Designing a nanobody against CDGSH iron-sulfur domain-containing protein 1

The target is CDGSH iron-sulfur domain-containing protein 1: MGLSSNSAVRVEWIAAVTFAAGTAALGYLAYKKFYAKENRTKAMVNLQIQKDNPKVVHAFDMEDLGDKAVYCRCWRSKKFPFCDGAHIKHNEETGDNVGPLIIKKKET

The starting nanobody is: QVQLQESGGGLVQAGGSLRLSCAASGNISSFDRVGWYRQAPGKEREFVAGINAVGTSYADSVKGRFTISRDNAKNTVYLQMNSLKPEDTAVYYCAADDWEKDKTYWGQGTQVTVSS

Predicted complex (target, then binder):
Amino acid sequence: MGLSSNSAVRVEWIAAVTFAAGTAALGYLAYKKFYAKENRTKAMVNLQIQKDNPKVVHAFDMEDLGDKAVYCRCWRSKKFPFCDGAHIKHNEETGDNVGPLIIKKKET
Amino acid sequence: QVQLQESGGGLVQAGGSLRLSCAASGNISSFDRVGWYRQAPGKEREFVAGINAVGTSYADSVKGRFTISRDNAKNTVYLQMNSLKPEDTAVYYCAADDWEKDKTYWGQGTQVTVSS
């Protein structure tokens, strides 16, 4: 008494479909992982400043600011966190509209 | 109504030096940045060097050869240009920035020509 030829065909078909689905799933996951990595790099705000620091934070006491302080908002300043004008070149190259944060004492 | 006047341009051989001066009619320390741009024939104007309250900035092409400085008593900004190359030939413009008003005040320019 042998196995039905229809049963053997079903097993081969199930195995082929399972293998194809697994291959497609692995291919999709690999594609998604590569694409997501490229998009994360493009979405980064800080490309270059203190990348060995897990989080870049600056804090100042209000008493230490003086009459005027000008801070970088482009993450390009070589004097970060202070503005050195790097936003100008950034805007020219990219078409962006970034300017500094200016904090100053109110004039009387 | 700030007026900027450049001086010190001229003809110099490659490897030579020049010092540019920019005299201002107003208080030069009140600007967010004062500096130098240059424009060679057929090229766009490019940033060269700037000075402000937090220090100095240089274009990569001039770093180590050019030095910007400021004398607040004379209301003047200087650009010391050393090891000059033919590629440095341009009209040099003094510029003073007011970033809050998004305004740049320009000088008339001074010609620098570096012969090989």
């Amino acid at each position: 008494m042998g196995l039905s030829s229809n049963s053997a065909v079903r097993v081969e078909w199930i195995a082929a479909v399972t293998f194809a689905a697994g291959t497609a799933a692995l291919g999709y996951l690999a594609y998604k992982k590569f694409y997501a990595k490229e998009n994360r790099t493009k979405a980064m705000v800080n490309l270059q400043i203190q990348k060995d620091n897990p989080k870049v934070v600056h804090a100042f006491d209000m008493e230490d600011l003086g009459d005027k302080a000008v801070y970088c908002r482009c993450w390009r300043s070589k004097k970060f966190p202070f503005c050195d004008g790097a936003h100008i070149k950034h805007n020219e190259e990219t078409g962006d509209n970034v300017g500094p944060l200016i904090i100053k004492k109110k004039e009387t | 109504q700030v007026q900027l006047q450049e001086s010190g341009g001229g003809l110099v051989q490659a490897g030579g030096s020049l010092r540019l001066s920019c005299a201002a009619s107003g208080n030069i320390s009140s600007f967010d940045r004062v500096g130098w741009y240059r424009q060679a024939p057929g090229k766009e104007r490019e940033f060269v060097a700037g000075i402000n309250a937090v220090g100095t900035s240089y274009a990569d092409s001039v770093k180590g050869r050019f030095t910007i400085s400021r004398d607040n008593a004379k209301n003047t900004v200087y650009l010391q240009m050393n090891s000059l190359k033919p590629e440095d030939t341009a009209v040099y413009y003094c510029a003073a920035d007011d970033w809050e008003k998004d305004k740049t005040y320009w000088g008339q320019g001074t010609q620098v020509t570096v012969s090989s």

The site is mostly loop, taking in the target's K78, K79, F82 through G85, and P100. Strands contribute K68, V70, I102 and K104, while H87 and I88 are helical. Numbering runs sequentially along each chain, with no antibody scheme. All structures and shifts in binding here come from computation, not experiment. Each mutant carries swaps in the nanobody and is compared with the parent sequence, the best design up to that point.

Suppose we make S57W+E100Q, where S57 in CDR2 grazes target D84, and E100 in CDR3 rests against target I102 and forms a salt bridge with K104. Is that an upgrade? No, a large predicted downgrade. The mutant has no reliable placement on the target. Glutamine gives up the charge that pairs with K104, and tryptophan may be too bulky at 57, so either could be responsible.

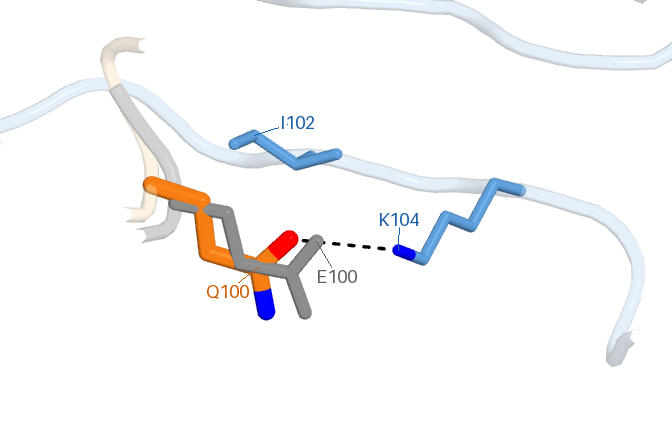
E100Q beside target I102 and K104, with the old side chain gray, the new one orange and the target's residues blue. The close-ups each come from a single predicted structure, whose polar contacts are dashed; some don't hold up in repeat predictions, and the text doesn't count them.

Is S57T+W99Y harmful or helpful, given that S57 skims target D84 and W99 in CDR3 lies across target V70, C83, D84, G85, H87 and P100? Harmful, the prediction says. T57 only brushes the target's K78, K79 and D84. Y99 keeps much of the patch and hydrogen-bonds to the G85 backbone, but leaves D84. Elsewhere, nanobody V54 loses target K79, while T56 gains a backbone hydrogen bond to it and D60 a salt bridge to target K78. Those polar gains may not make up for the smaller ring.

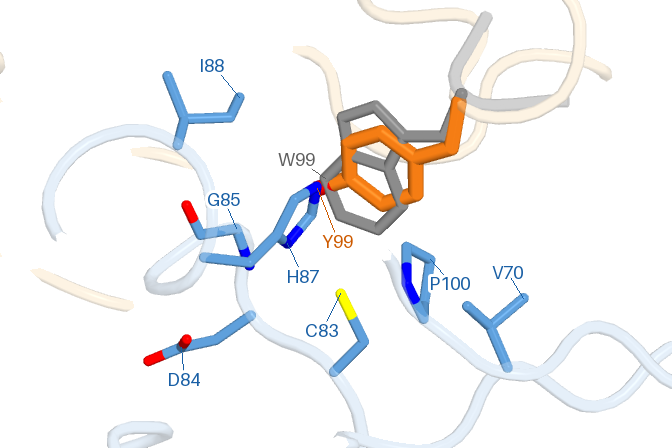
W99Y among target V70, C83, D84, G85, H87, I88 and P100.

Does A53S+W99Y improve binding, or is it a liability? A53 in CDR2 has no lasting target contact, while W99 covers the patch around target C83 and H87. It's a severe predicted liability, and the complex cannot be modelled with confidence. Tyrosine is again a suspect, though the serine may add trouble of its own.

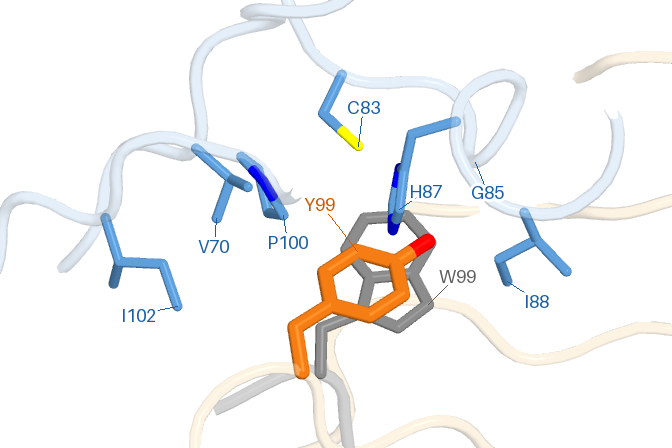
W99Y with target V70, C83, G85, H87, I88, P100 and I102.

R33 in CDR1 and N52 in CDR2 hydrogen-bond to the target backbone, at D84 and C83 respectively. What verdict describes the predicted effect of R33P+N52D? Decline, and a steep one. No trustworthy binding mode emerges. Neither new side chain normally donates a hydrogen bond, and aspartate brings negative charge near the target's acidic D84.

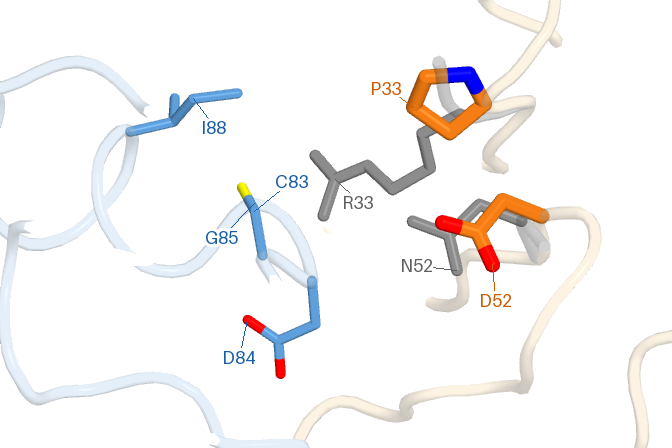
R33P+N52D overlaid on the parent's pose, near target C83, D84, G85 and I88.

With R33Y+E100K, which replaces the partners of the target's D84 backbone and K104, is binding tightened or loosened? Greatly loosened, by the look of the prediction. The model finds no convincing fit. Lysine at 100 would face another lysine, a plausible source of repulsion, but the tyrosine's share is unknown.

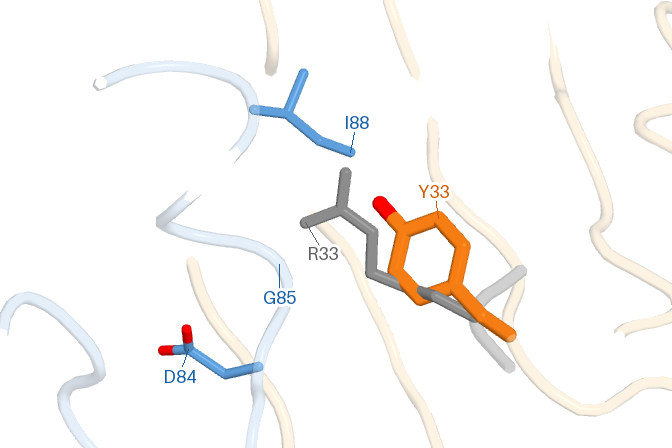
R33Y overlaid on the parent's pose, near target D84, G85 and I88.

N52 bonds to the target's C83 backbone, and D97 in CDR3 just reaches target I88. So, N52T+D97Q: good idea or bad idea? Good idea, as predicted affinity rises. T52 trades the hydrogen bond for a snug contact with target D84, and Q97 still only grazes I88. Compact threonine may fit the loop better, or shedding a charge beside hydrophobic I88 may help. Both swaps enter the parent sequence.

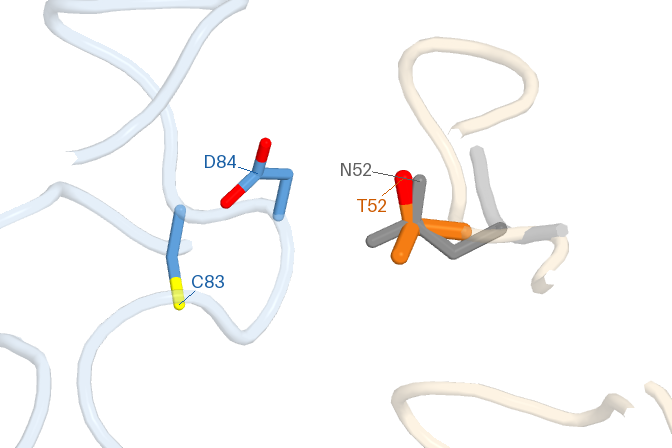
N52T beside target C83 and D84.

R33 now leans on target G85 as well as bonding to the D84 backbone, and V54 in CDR2 sits against target K79 and F82. Would R33N+V54W be an upgrade? No, a predicted downgrade. N33 barely reaches target I88, while W54 extends its footprint to A69 and V70. Nanobody F47 picks up target I88 and E92, and T52 bonds to the C83 backbone. But W99 loses target D84 and G85, and E100 loses I102, suggesting that the new contacts come at CDR3's expense.

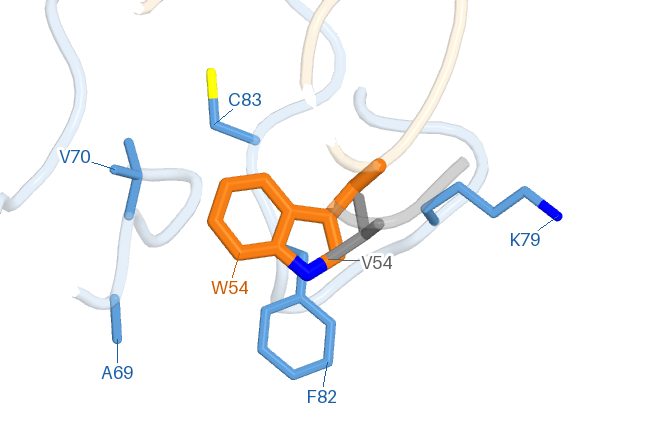
V54W with target A69, V70, K79, F82 and C83.

Is R33L+T56K harmful or helpful, with R33 holding target D84 and G85, and T56 in CDR2 lightly touching target K79? Neither; it is predicted to be roughly neutral, and the parent sequence stays. L33 skims the target's G85 and I88, and K56 skims D84. Nanobody F47 gains target I88 and E92, and V54 gains D84, while W99 loses D84 and E100 loses I102. The arginine's hydrogen bond is apparently dispensable in this combination.

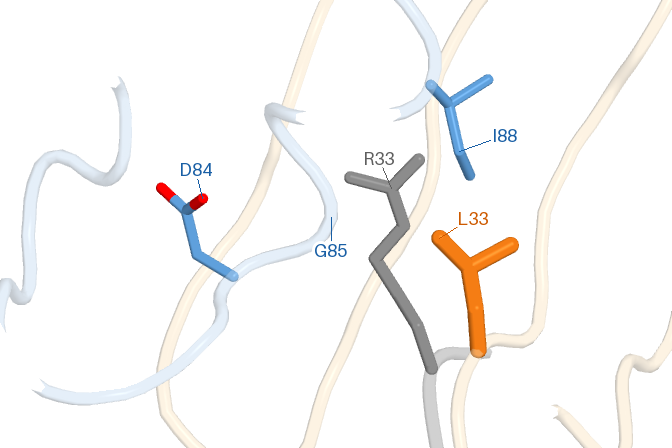
R33L near target D84, G85 and I88.

Does R33N+T56F, replacing those same contacts with target D84, G85 and K79, improve binding or hurt it? In the prediction it hurts. N33 has only a glancing contact with target I88, and F56 with D84. Nanobody F47, V54 and D60 gain target E92, D84 and K89 respectively, while W99 again loses D84 and E100 loses I102. These shifts resemble the previous mutant's, so they don't readily explain the drop, though both R33N mutants fall behind.

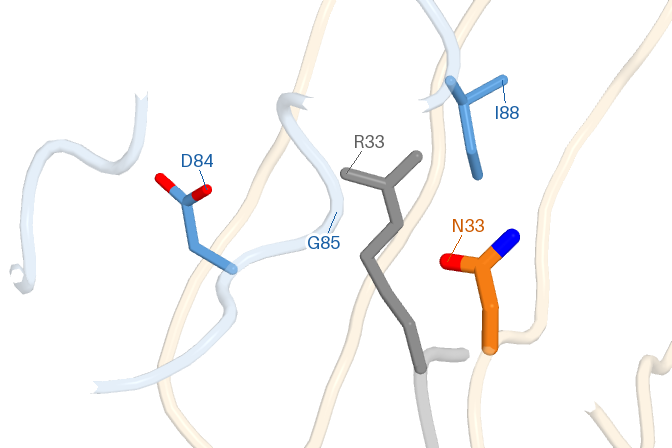
R33N near target D84, G85 and I88.

T52 nestles against target D84, and T56 brushes target K79. What is the predicted consequence of T52R+T56V? Decline, by a wide margin. The nanobody's position becomes uncertain. Valine is about the size of threonine, so the likelier cause is a long arginine crowding the target loop, despite the attractive charge of D84.

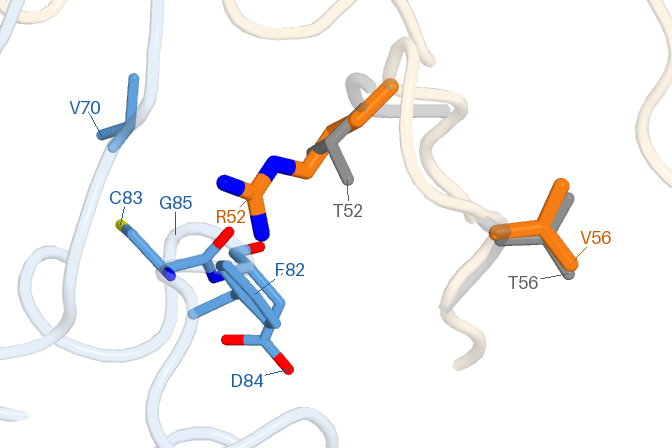
T52R+T56V overlaid on the parent's pose, with target V70 and F82 through G85.

V54 contacts target K79 and F82, while T56 only just meets K79. Does V54N+T56Q tighten or loosen binding? It tightens it, going by the prediction. N54 keeps F82 but lets go of K79, which Q56 touches lightly, and nanobody S57 settles against target D84. Neutral polar side chains may suit this lysine-bearing edge, although neither swap is tested alone. Both join the parent sequence.

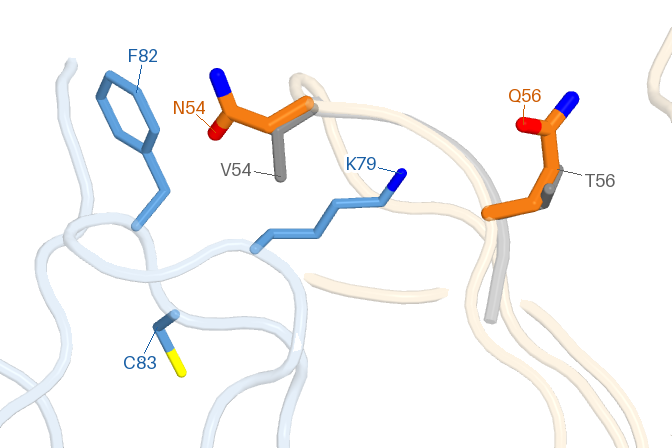
V54N+T56Q beside target K79, F82 and C83.

D32 in CDR1 forms a salt bridge with target K68, and Q97 grazes target I88. Is D32E+Q97Y a good idea or a bad one? Bad idea; predicted binding drops sharply, with no dependable pose. Glutamate keeps the charge but may overshoot the lysine, or the tyrosine ring may lack room.

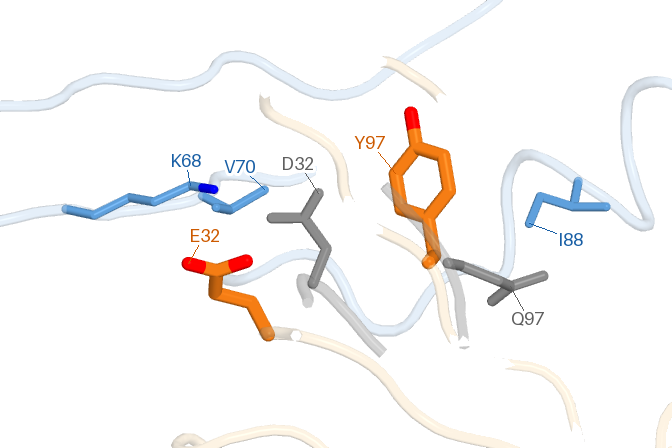
D32E+Q97Y overlaid on the parent's pose, with target K68, V70 and I88.

Suppose we try N54L+Q97F, where N54 rests on target F82 and Q97 skims target I88. Is that an upgrade? No, a major computed downgrade, with no credible docked structure. Hydrophobic neighbors might seem to invite these swaps, but this is another setback involving a ring at 97, which hints at limited space there.

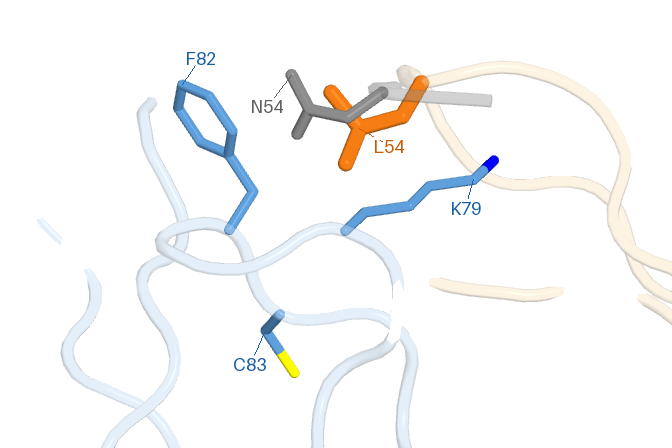
N54L near target K79, F82 and C83.

N54 touches target F82, and W99 by now reaches target I88 on top of its original patch. Is N54G+W99Y harmful or helpful? Very harmful, as modelled. G54 barely meets the target's K79 and F82, and Y99 keeps V70, C83, H87 and P100 but loses D84, G85 and I88. Nanobody T52 gains a bond to the C83 backbone, while S57 comes away from D84. Shrinking both side chains probably sacrifices too much contact surface.

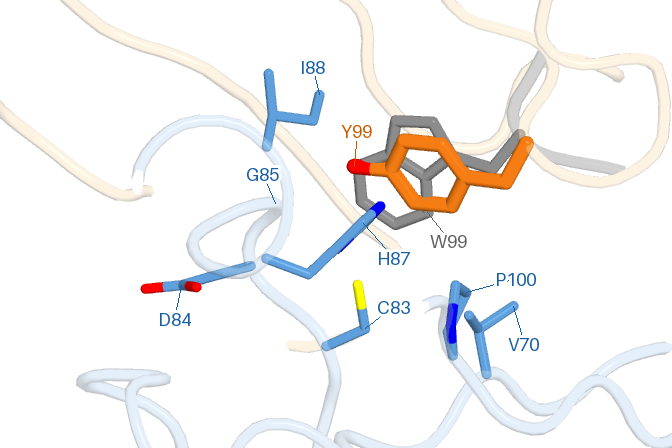
W99Y among target V70, C83, D84, G85, H87, I88 and P100.

S57 lies against target D84, and W99 spans the central patch. Is S57R+W99R an improvement or a liability? A heavy liability in the prediction, which cannot place the nanobody reliably. A flexible, charged arginine is probably a poor substitute for a broad ring over target V70 and P100, and another at 57 may add crowding.

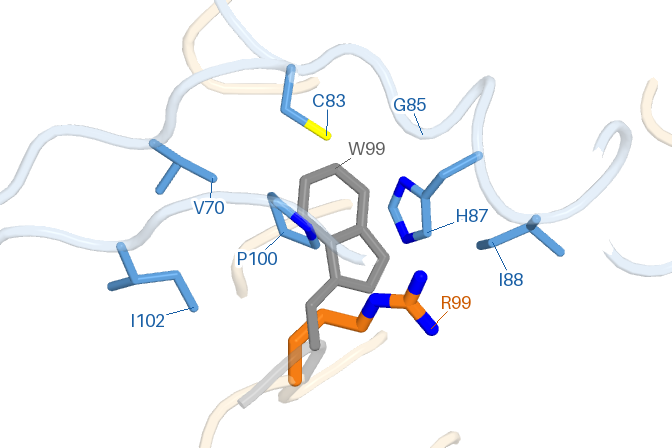
W99R overlaid on the parent's pose, with target V70, C83, G85, H87, I88, P100 and I102.

R33 engages target D84 and G85, and G55 in CDR2 brushes target K79. Which word sums up the prediction for R33D+G55N? Decline, a large one, leaving the binding mode unresolved. Aspartate could repel D84, and the CDR2 turn may depend on glycine's flexibility.

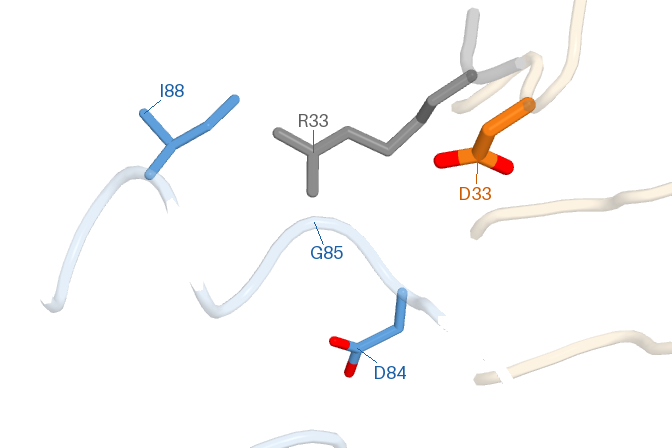
R33D near target D84, G85 and I88.

With G55Y+S57R, changing the light touch on target K79 and the closer contact with target D84, is binding tightened or loosened? Much looser, according to the model, and no clear pose appears. Both swaps put large side chains where small ones approach the target, so crowding is a reasonable guess.

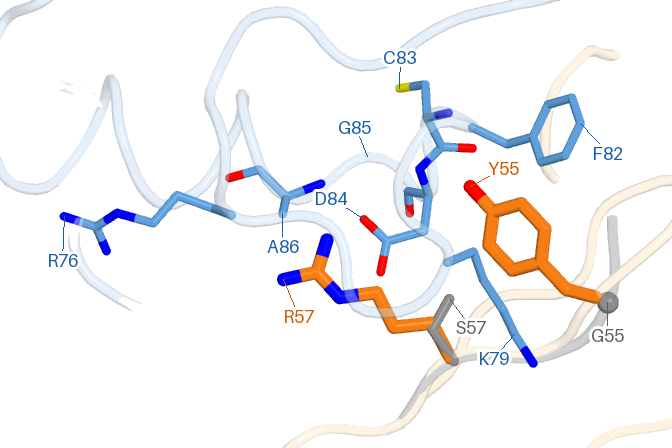
G55Y+S57R overlaid on the parent's pose, with target R76, K79 and F82 through A86.

The best design carries N52T+V54N+T56Q+D97Q and is predicted to bind better than the start, with moderate confidence in its interface: QVQLQESGGGLVQAGGSLRLSCAASGNISSFDRVGWYRQAPGKEREFVAGITANGQSYADSVKGRFTISRDNAKNTVYLQMNSLKPEDTAVYYCAAQDWEKDKTYWGQGTQVTVSS

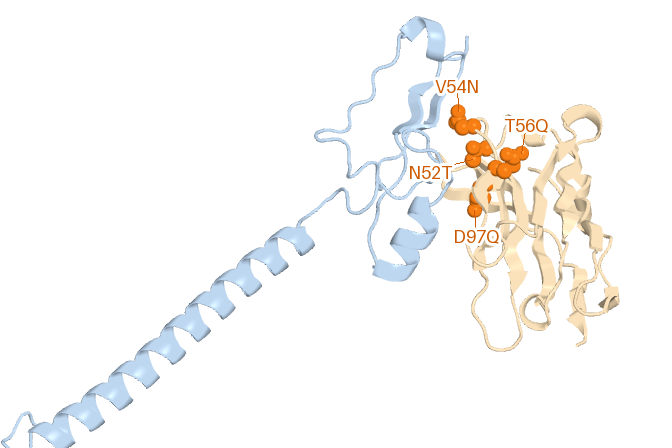
The final complex, with the target pale blue, the nanobody pale orange and the side chains that differ from the start as orange spheres.

So what does this target want? The predictions favor tryptophan at nanobody position 99, covering target V70, C83 through G85, H87, I88 and P100. Around it, acidic D32, D60 and E100 pair with the target's K68, K78 and K104. Arginine at 33 holds the target's D84 backbone and G85, though leucine is tolerated alongside T56K. In CDR2, modest, uncharged side chains do best: T52 and S57 against target D84, N54 against F82, and G55 and Q56 at the edge. Glutamine also suits position 97.

The predictions discourage replacing W99, removing the negative charge at 100, putting acids at 33 or 52, adding bulk at 52, 55 or 57, and placing aromatic rings at 97. Because every swap comes paired with another, these preferences for single positions remain inferences.